Interviewer: The target is a RimJ/RimL family protein N-acetyltransferase: MADITLRLWSEDDLWLLHRANTAEMTAHLNGPESDAEVADRHARYLRYVETGEARMFVIRHGTQEVGSIGYWSVRWREQDAFETGWFVLPEAQGQGIAGRAVGLLRDDISSQGGDSRPLVAFPETDNPASNAVCRRAGLQLVGTITASFRGADLTMNEWVLDGYERRGS

The starting nanobody, numbered sequentially along its chain, is: EVQLVESGGGLVQPGRSLTLSCAASGFKFSGREEGWYRQAPGKQRELVAAINIMFIGYADSVKGRFTISRDNAKNSIYLQMNSLRPEDTALYYCARLKLESPPKPEIYWGQGTQVTVSS

Backbone model:
């Protein structure tokens, strides 16, 4: 079984965003971005890593770069939390890679001193692959929310990993 | 109190540019969905641009002409509007999505800033 590792997003990783920018892979994100928008997203990821606004990683499987995962601070249910999001390229899907990457993210959060904050993910309810990743990675489904995005209401599940505490009971 | 205050609207000729600003007070922009909406006379309010930590999204009618950005240090979002057309005439609103479970998320709206594009 090849190792899964994470390394921080770098200047050489723009190609991964282009490879992920297909109608199929962006169906739950309201479709593909233009070339200019992809370049801007790459520049934002580089800035986030430099400033600490988010920690964005490339997922490696053995020697191959196969996707991306990251986390950033959010306010959720009146508490500080980390939100995560990811993609895995089609040729690497179906091998449990995303779930293993979520596990590694928890290790990174600990190394950065963030153990007291829950890790949350908000996949759409009609995105079975992403919800399966959350379930297999050991996140707990705790609710459902509806939010507007790009002119449409999206219904999303709330998945939470270790460190979640209810504020004031 | 939570407030969103838009500014930068005005009357301009077609082909010109404007920059809208939205300053937040009483909360900080978070990494969740913030954005710009507009409402033209006799039409429903529509999304113009949205931003969160991972994505920026635009309505098809403004792609390539409008750019949204966020400056967390100033607790503000911006909309750069280039190559303005008469069809862009509308009241422009800043909006912030507040996640609240289990009821539906609340949207906080500003009062709007008018943009009028006419020759």
């Amino acid at each position: 079984m090849a190792d899964i590792t994470l390394r921080l997003w770098s200047e050489d990783d723009l190609w991964l965003l282009h490879r992920a920018n297909t109608a199929e892979m962006t169906a739950h994100l309201n479709g593909p971005e233009s070339d200019a928008e992809v370049a801007d997203r790459h520049a934002r990821y580089l800035r986030y890593v430099e400033t600490g606004e988010a920690r964005m990683f490339v997922i490696r499987h053995g020697t191959q770069e196969v996707g991306s995962i990251g986390y950033w601070s959010v306010r959720w249910r009146e508490q500080d939390a980390f939100e995560t999001g990811w993609f895995v390229l089609p040729e690497a899907q179906g091998q449990g890679i995303a779930g293993r990457a979520v596990g590694l993210l928890r290790d990174d959060i600990s190394s950065q001193g963030g153990d007291s904050r829950p890790l949350v993910a908000f996949p759409e309810t009609d995105n079975p692959a992403s919800n399966a990743v959350c379930r297999r990675a050991g996140l707990q489904l705790v609710g459902t929310i509806t939010a507007s995005f790009r002119g449409a209401d999206l219904t999303m599940n709330e998945w939470v990993l270790d460190g979640y505490e209810r504020r004031g009971s | 109190e939570v407030q969103l205050v838009e500014s930068g609207g005005g009357l301009v000729q077609p082909g010109r540019s404007l920059t809208l600003s939205c300053a937040a007070s009483g909360f900080k922009f978070s990494g969740r969905e913030e954005g710009w909406y507009r409402q033209a006379p006799g039409k429903q309010r529509e999304l113009v641009a949205a931003i969160n930590i991972m994505f920026i999204g635009y309505a098809d009618s403004v792609k390539g002409r409008f750019t949204i950005s966020r400056d967390n240090a100033k607790n503000s979002i911006y909309l750069q509007m280039n190559s303005l057309r008469p069809e862009d005439t509308a009241l422009y609103y800043c909006a912030r999505l507040k996640l609240e479970s289990p009821p539906k998320p609340e949207i906080y709206w500003g009062q709007g800033t008018q943009v009028t594009v006419s020759s």

Designer: Every structure and outcome here is predicted, and none is measured.

Interviewer: What does E33->L + E100->R do? E33 in CDR1 rests against target F149, and E100 in CDR3 grazes target E78.

Designer: It gives a predicted loss. The mutant has no reliable pose, so contacts offer no explanation, and neither edit can be singled out.

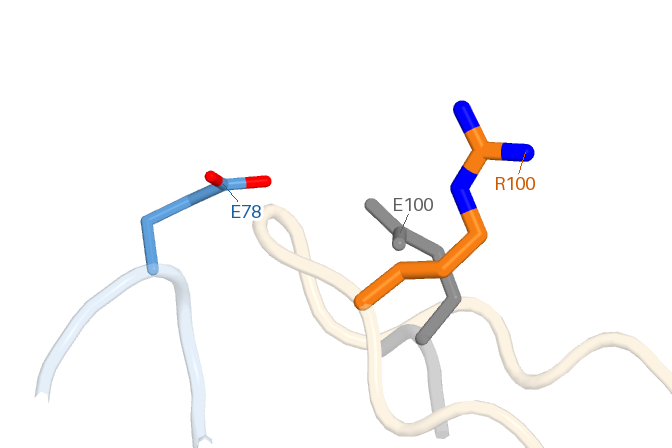
E100->R is shown near target E78, with the old side chain gray, the new one orange and target residues blue. Each close-up shows one of several predicted models, with close polar atoms joined by dashes; only those that persist from model to model count as bonds in the text.

Interviewer: And E33->V + I53->K? E33 meets target F149, while I53 in CDR2 lies against target Y48, A54 and W72, with a backbone hydrogen bond to Y48.

Designer: Another predicted loss, again without a trustworthy pose. Lysine's charge may suit that largely aromatic patch poorly, but valine could also be responsible.

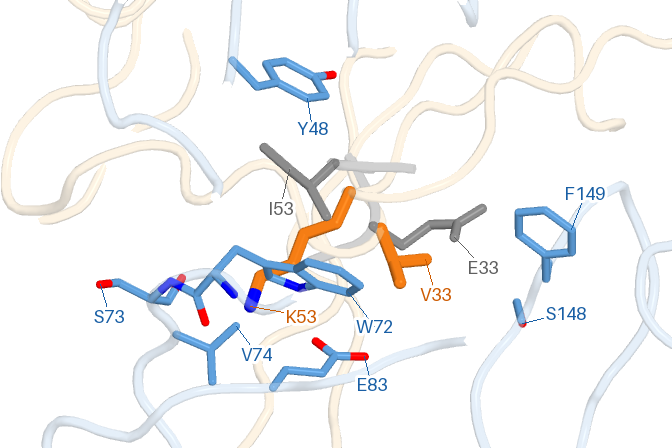
E33->V + I53->K is overlaid on the parent's pose near target Y48, W72 and F149.

Interviewer: What about P105->L? This CDR3 proline lies along target strand residues I145, T146 and A147.

Designer: The prediction hardly moves. Leucine keeps only A147, and new contacts elsewhere, including binder L99 against target W76, may compensate.

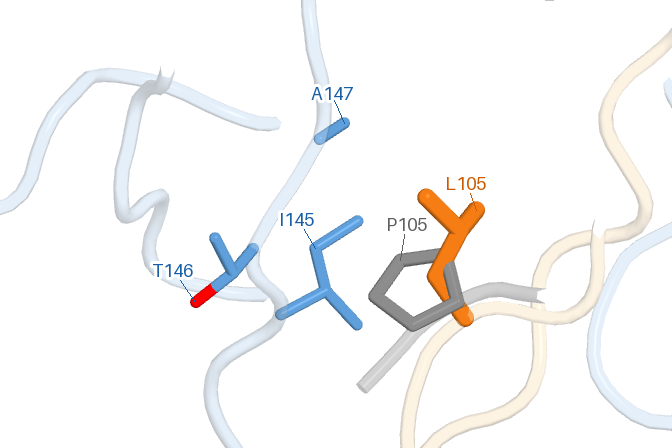
P105->L is shown beside target I145, T146 and A147.

Interviewer: In CDR3, L99 touches target F122 and I145. How does L99->F fare?

Designer: It comes out level with the parent. The ring also reaches target W76 and M156, so extra contact alone does not ensure a gain.

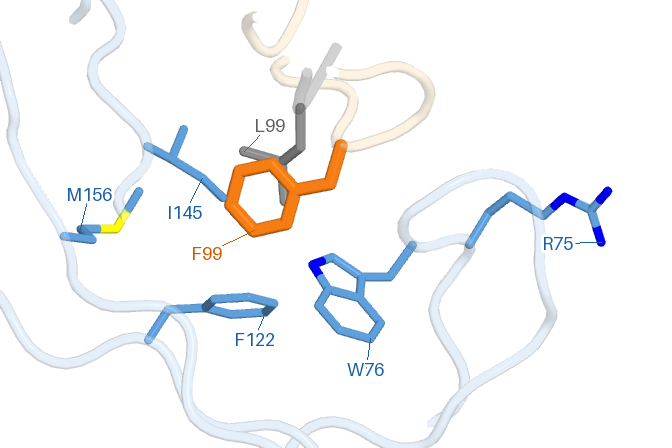
L99->F is shown among target W76, F122, I145 and M156.

Interviewer: And S101->G, where the CDR3 serine brushes target R77?

Designer: No real change is predicted. Glycine makes no lasting contact, suggesting that the serine contributes little.

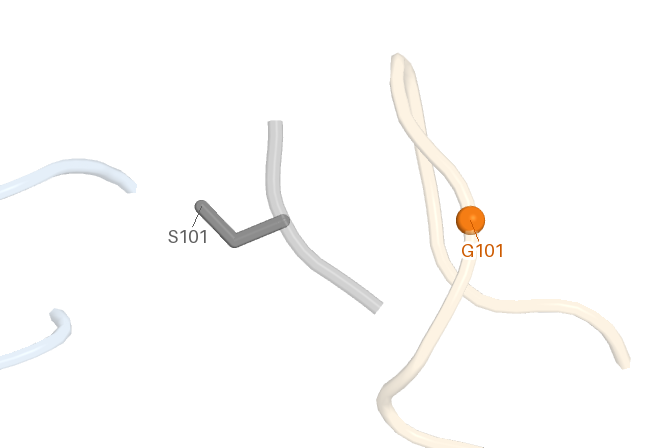
S101->G is shown with the parent overlaid on the new pose and no target residue nearby.

Interviewer: What of K104->Q? This CDR3 lysine has no stable partner on the target.

Designer: It is predicted to be neutral. Glutamine finds no partner either, so the charge seems dispensable.

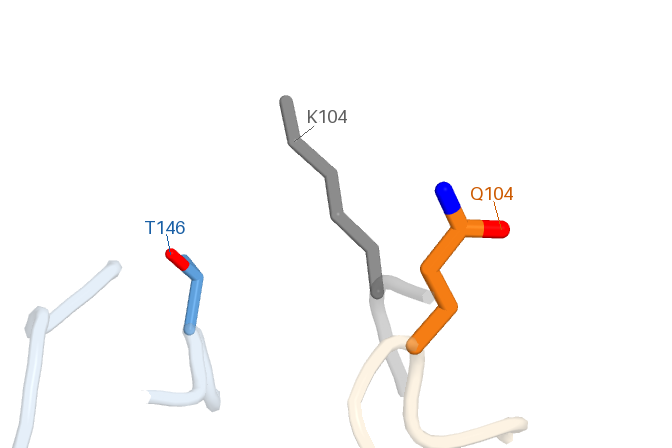
K104->Q is shown near target T146.

Interviewer: Back at the serine skimming target R77, what does S101->Q do?

Designer: The mutant roughly matches the parent. Even this longer polar side chain does not settle on the target.

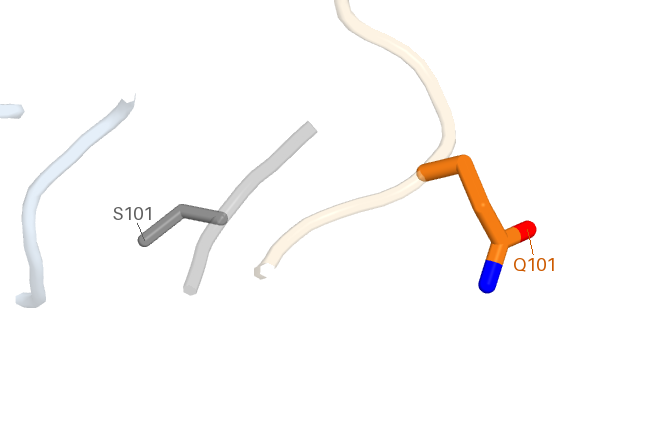
S101->Q is shown with the parent overlaid on the new pose and no target residue in range.

Interviewer: How about E33->R, reversing the charge beside target F149?

Designer: Neither gain nor loss is predicted. Arginine hydrogen-bonds to the backbone of target F122, while binder R32 loses its salt bridge to target E83. These and other shifts may cancel.

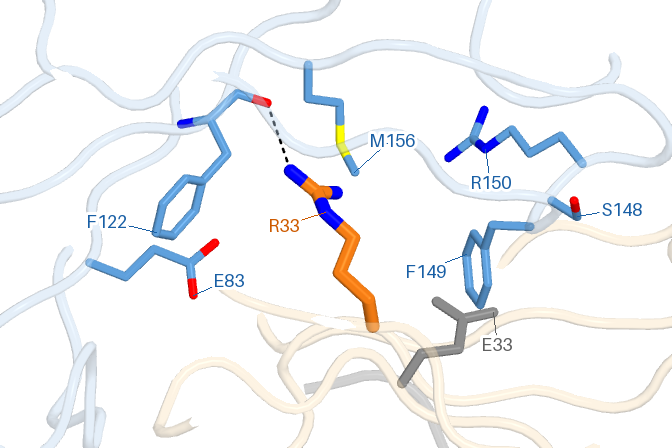
E33->R is shown with target E83, F122, F149 and R150.

Interviewer: F55 in CDR2 contacts target L29 and F149. What follows from F55->M?

Designer: There is little predicted difference. Methionine retains only L29, so the ring appears unnecessary. The starting design is still the parent.

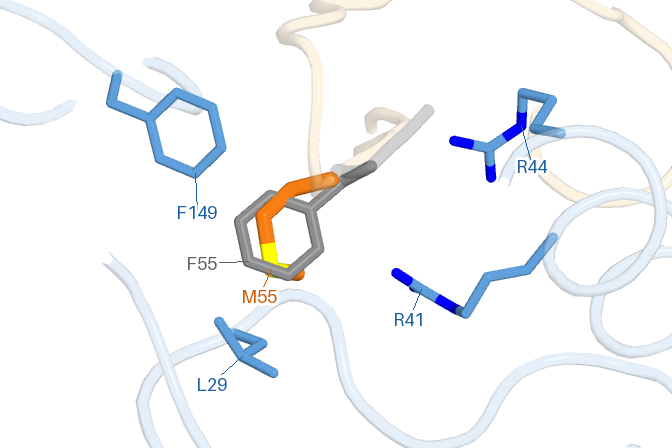
F55->M is shown with target L29, R41, R44 and F149.

Interviewer: And G57->Y? This CDR2 glycine only just reaches target R150.

Designer: That brings a predicted gain, and the mutant becomes the parent. Tyrosine lies against target N30 and R150, probably because its broad ring covers loop surface that glycine leaves open.

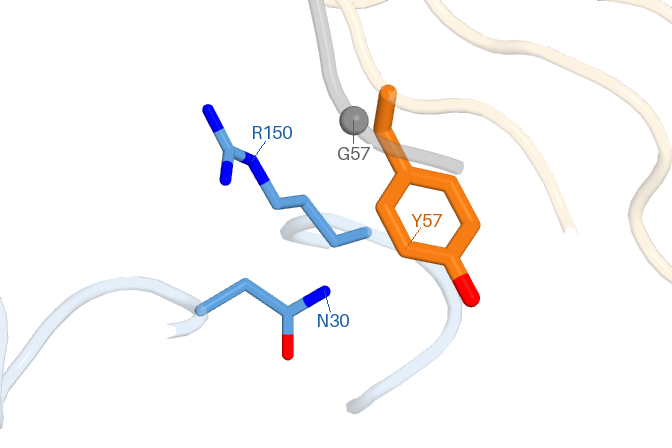
G57->Y is shown with target N30 and R150.

Interviewer: What happens with Y57->D, replacing that ring against target N30 and R150?

Designer: A loss is predicted, so tyrosine stays. Aspartate touches and hydrogen-bonds to N30 and forms a salt bridge with R150. Those bonds may not repay the cost of stripping water from a charge and losing the ring.

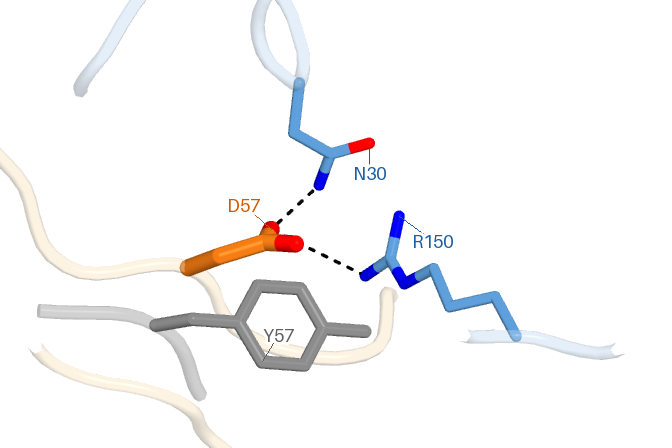
Y57->D is shown with target N30 and R150.

Interviewer: Consider L99->V + P102->S in CDR3. L99 meets target F122 and I145, and P102 meets target T144 and I145.

Designer: Together they leave the prediction about even. The shorter valine merely skims target V74 and R75, while serine hydrogen-bonds to target E158, perhaps offsetting the lost packing.

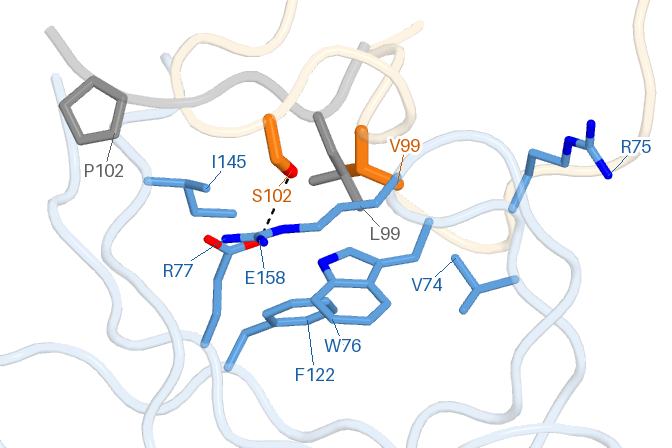
L99->V + P102->S is shown with target V74, R75, F122, I145 and E158.

Interviewer: And M54->Q + L99->I? M54 in CDR2 leans on target W72, and L99 on target F122 and I145.

Designer: This too is a predicted tie. Glutamine keeps W72 and adds a backbone hydrogen bond to target R44, while isoleucine holds only I145. Both positions seem tolerant.

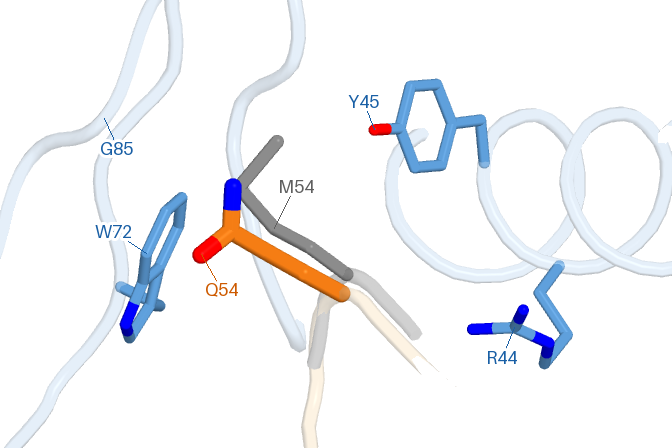
M54->Q is shown with target R44, Y45, W72 and G85.

Interviewer: P103 in CDR3 lightly touches target T146. What does P103->Q change?

Designer: Essentially nothing in the predicted outcome, so the parent stays. Glutamine has no persistent contact, and the loop apparently manages without proline's rigidity.

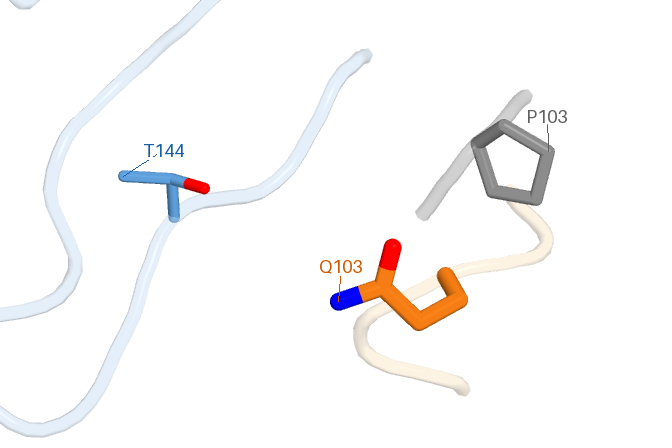
P103->Q is shown near target T144, with the parent overlaid on the new pose.

Interviewer: How about R32->Y + P103->N? R32 in CDR1 touches target V74 and forms a salt bridge with target E83, while P103 grazes target T146.

Designer: The predicted gain is large, and both edits are carried forward. Tyrosine hydrogen-bonds to E83 and presses against it and target F122, while asparagine just brushes target E158. Binder E33 gains a salt bridge to target R150, binder Y37 bonds to the backbone of target F149, and binder F29 reaches target R75. A ring with a hydroxyl plausibly suits this mixed acidic and aromatic patch, though neither edit appears alone.

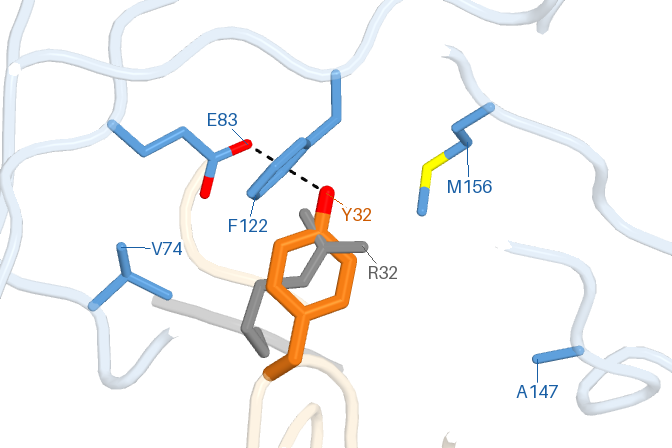
R32->Y is shown with target V74, E83, F122 and M156.

Interviewer: And K98->E, at a CDR3 lysine with no consistent target contact?

Designer: It yields a predicted gain and becomes the parent. Glutamate only grazes target R75, but a negative charge may suit that arginine's surroundings better. Binder K28 gains a salt bridge to target D80, although it also nears the like-charged R75, and binder Y32 loses its hydrogen bond to target E83.

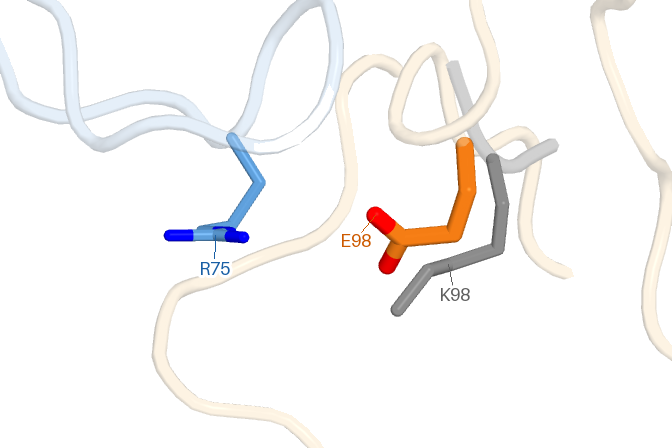
K98->E is shown near target R75.

Interviewer: E33 now touches target F149 and pairs with target R150. What does E33->A do?

Designer: It causes a large predicted loss, so glutamate stays. Alanine still meets F149, but the salt bridge disappears, and binder F29 leaves target V74 and R75. The bridge probably matters in this parent. The starting design lacks it, which may explain why arginine is tolerated there.

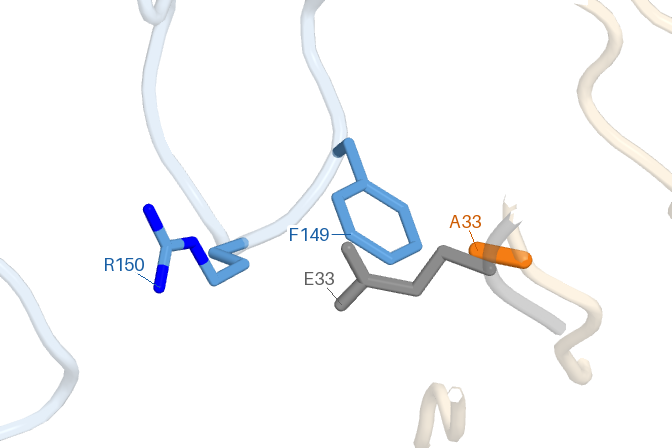
E33->A is shown with target F149 and R150.

Interviewer: What about I53->L + P105->L? I53 nestles among target Y48, E53, A54 and W72, with backbone hydrogen bonds to target R44 and Y48. P105 lies on target I145 and A147.

Designer: A large loss is predicted, with no dependable pose. Since P105->L alone is neutral in the starting design, suspicion falls on position 53, where isoleucine's branching may fit better than leucine's. The parent has changed since then, however, so this remains an inference.

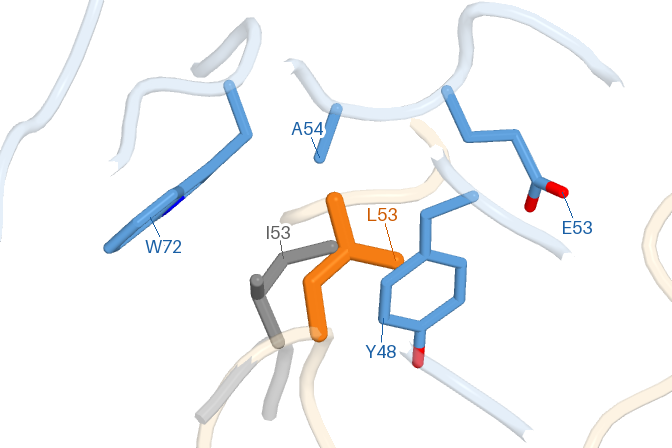
I53->L is shown with target Y48, E53, A54 and W72.

Interviewer: Which design is best overall?

Designer: The one carrying R32->Y + G57->Y + K98->E + P103->N, a large predicted gain over the start: EVQLVESGGGLVQPGRSLTLSCAASGFKFSGYEEGWYRQAPGKQRELVAAINIMFIYYADSVKGRFTISRDNAKNSIYLQMNSLRPEDTALYYCARLELESPNKPEIYWGQGTQVTVSS

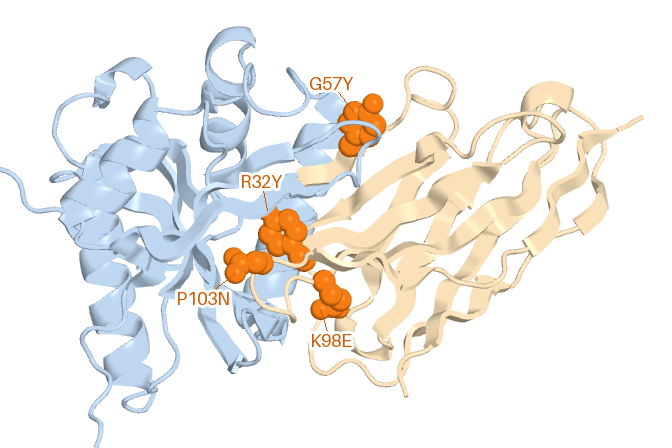
The whole final complex is shown with the target pale blue, the binder pale orange and side chains differing from the start as orange spheres.

Interviewer: What does this target want from a binder?

Designer: The predictions favor tyrosine at binder position 57, against target N30, and probably at 32, against target E83, F122 and M156. Y32 shares its credit with binder N103, which hydrogen-bonds to target R77 in the final model. They also favor glutamates near the target's arginines, at 33 for R150 and at 98 for R75, and keeping isoleucine at 53 against target Y48 and W72. Around these, binder Y37, L97 and I107 help enclose target F149, and binder E100 pairs with target R75.

Binder positions 54, 55, 99 and 101 through 105 appear more forgiving. The predictions argue against trimming E33 to alanine once it pairs with target R150, against trading the ring at 57 for aspartate's salt bridge and, less certainly, against replacing I53, even with leucine.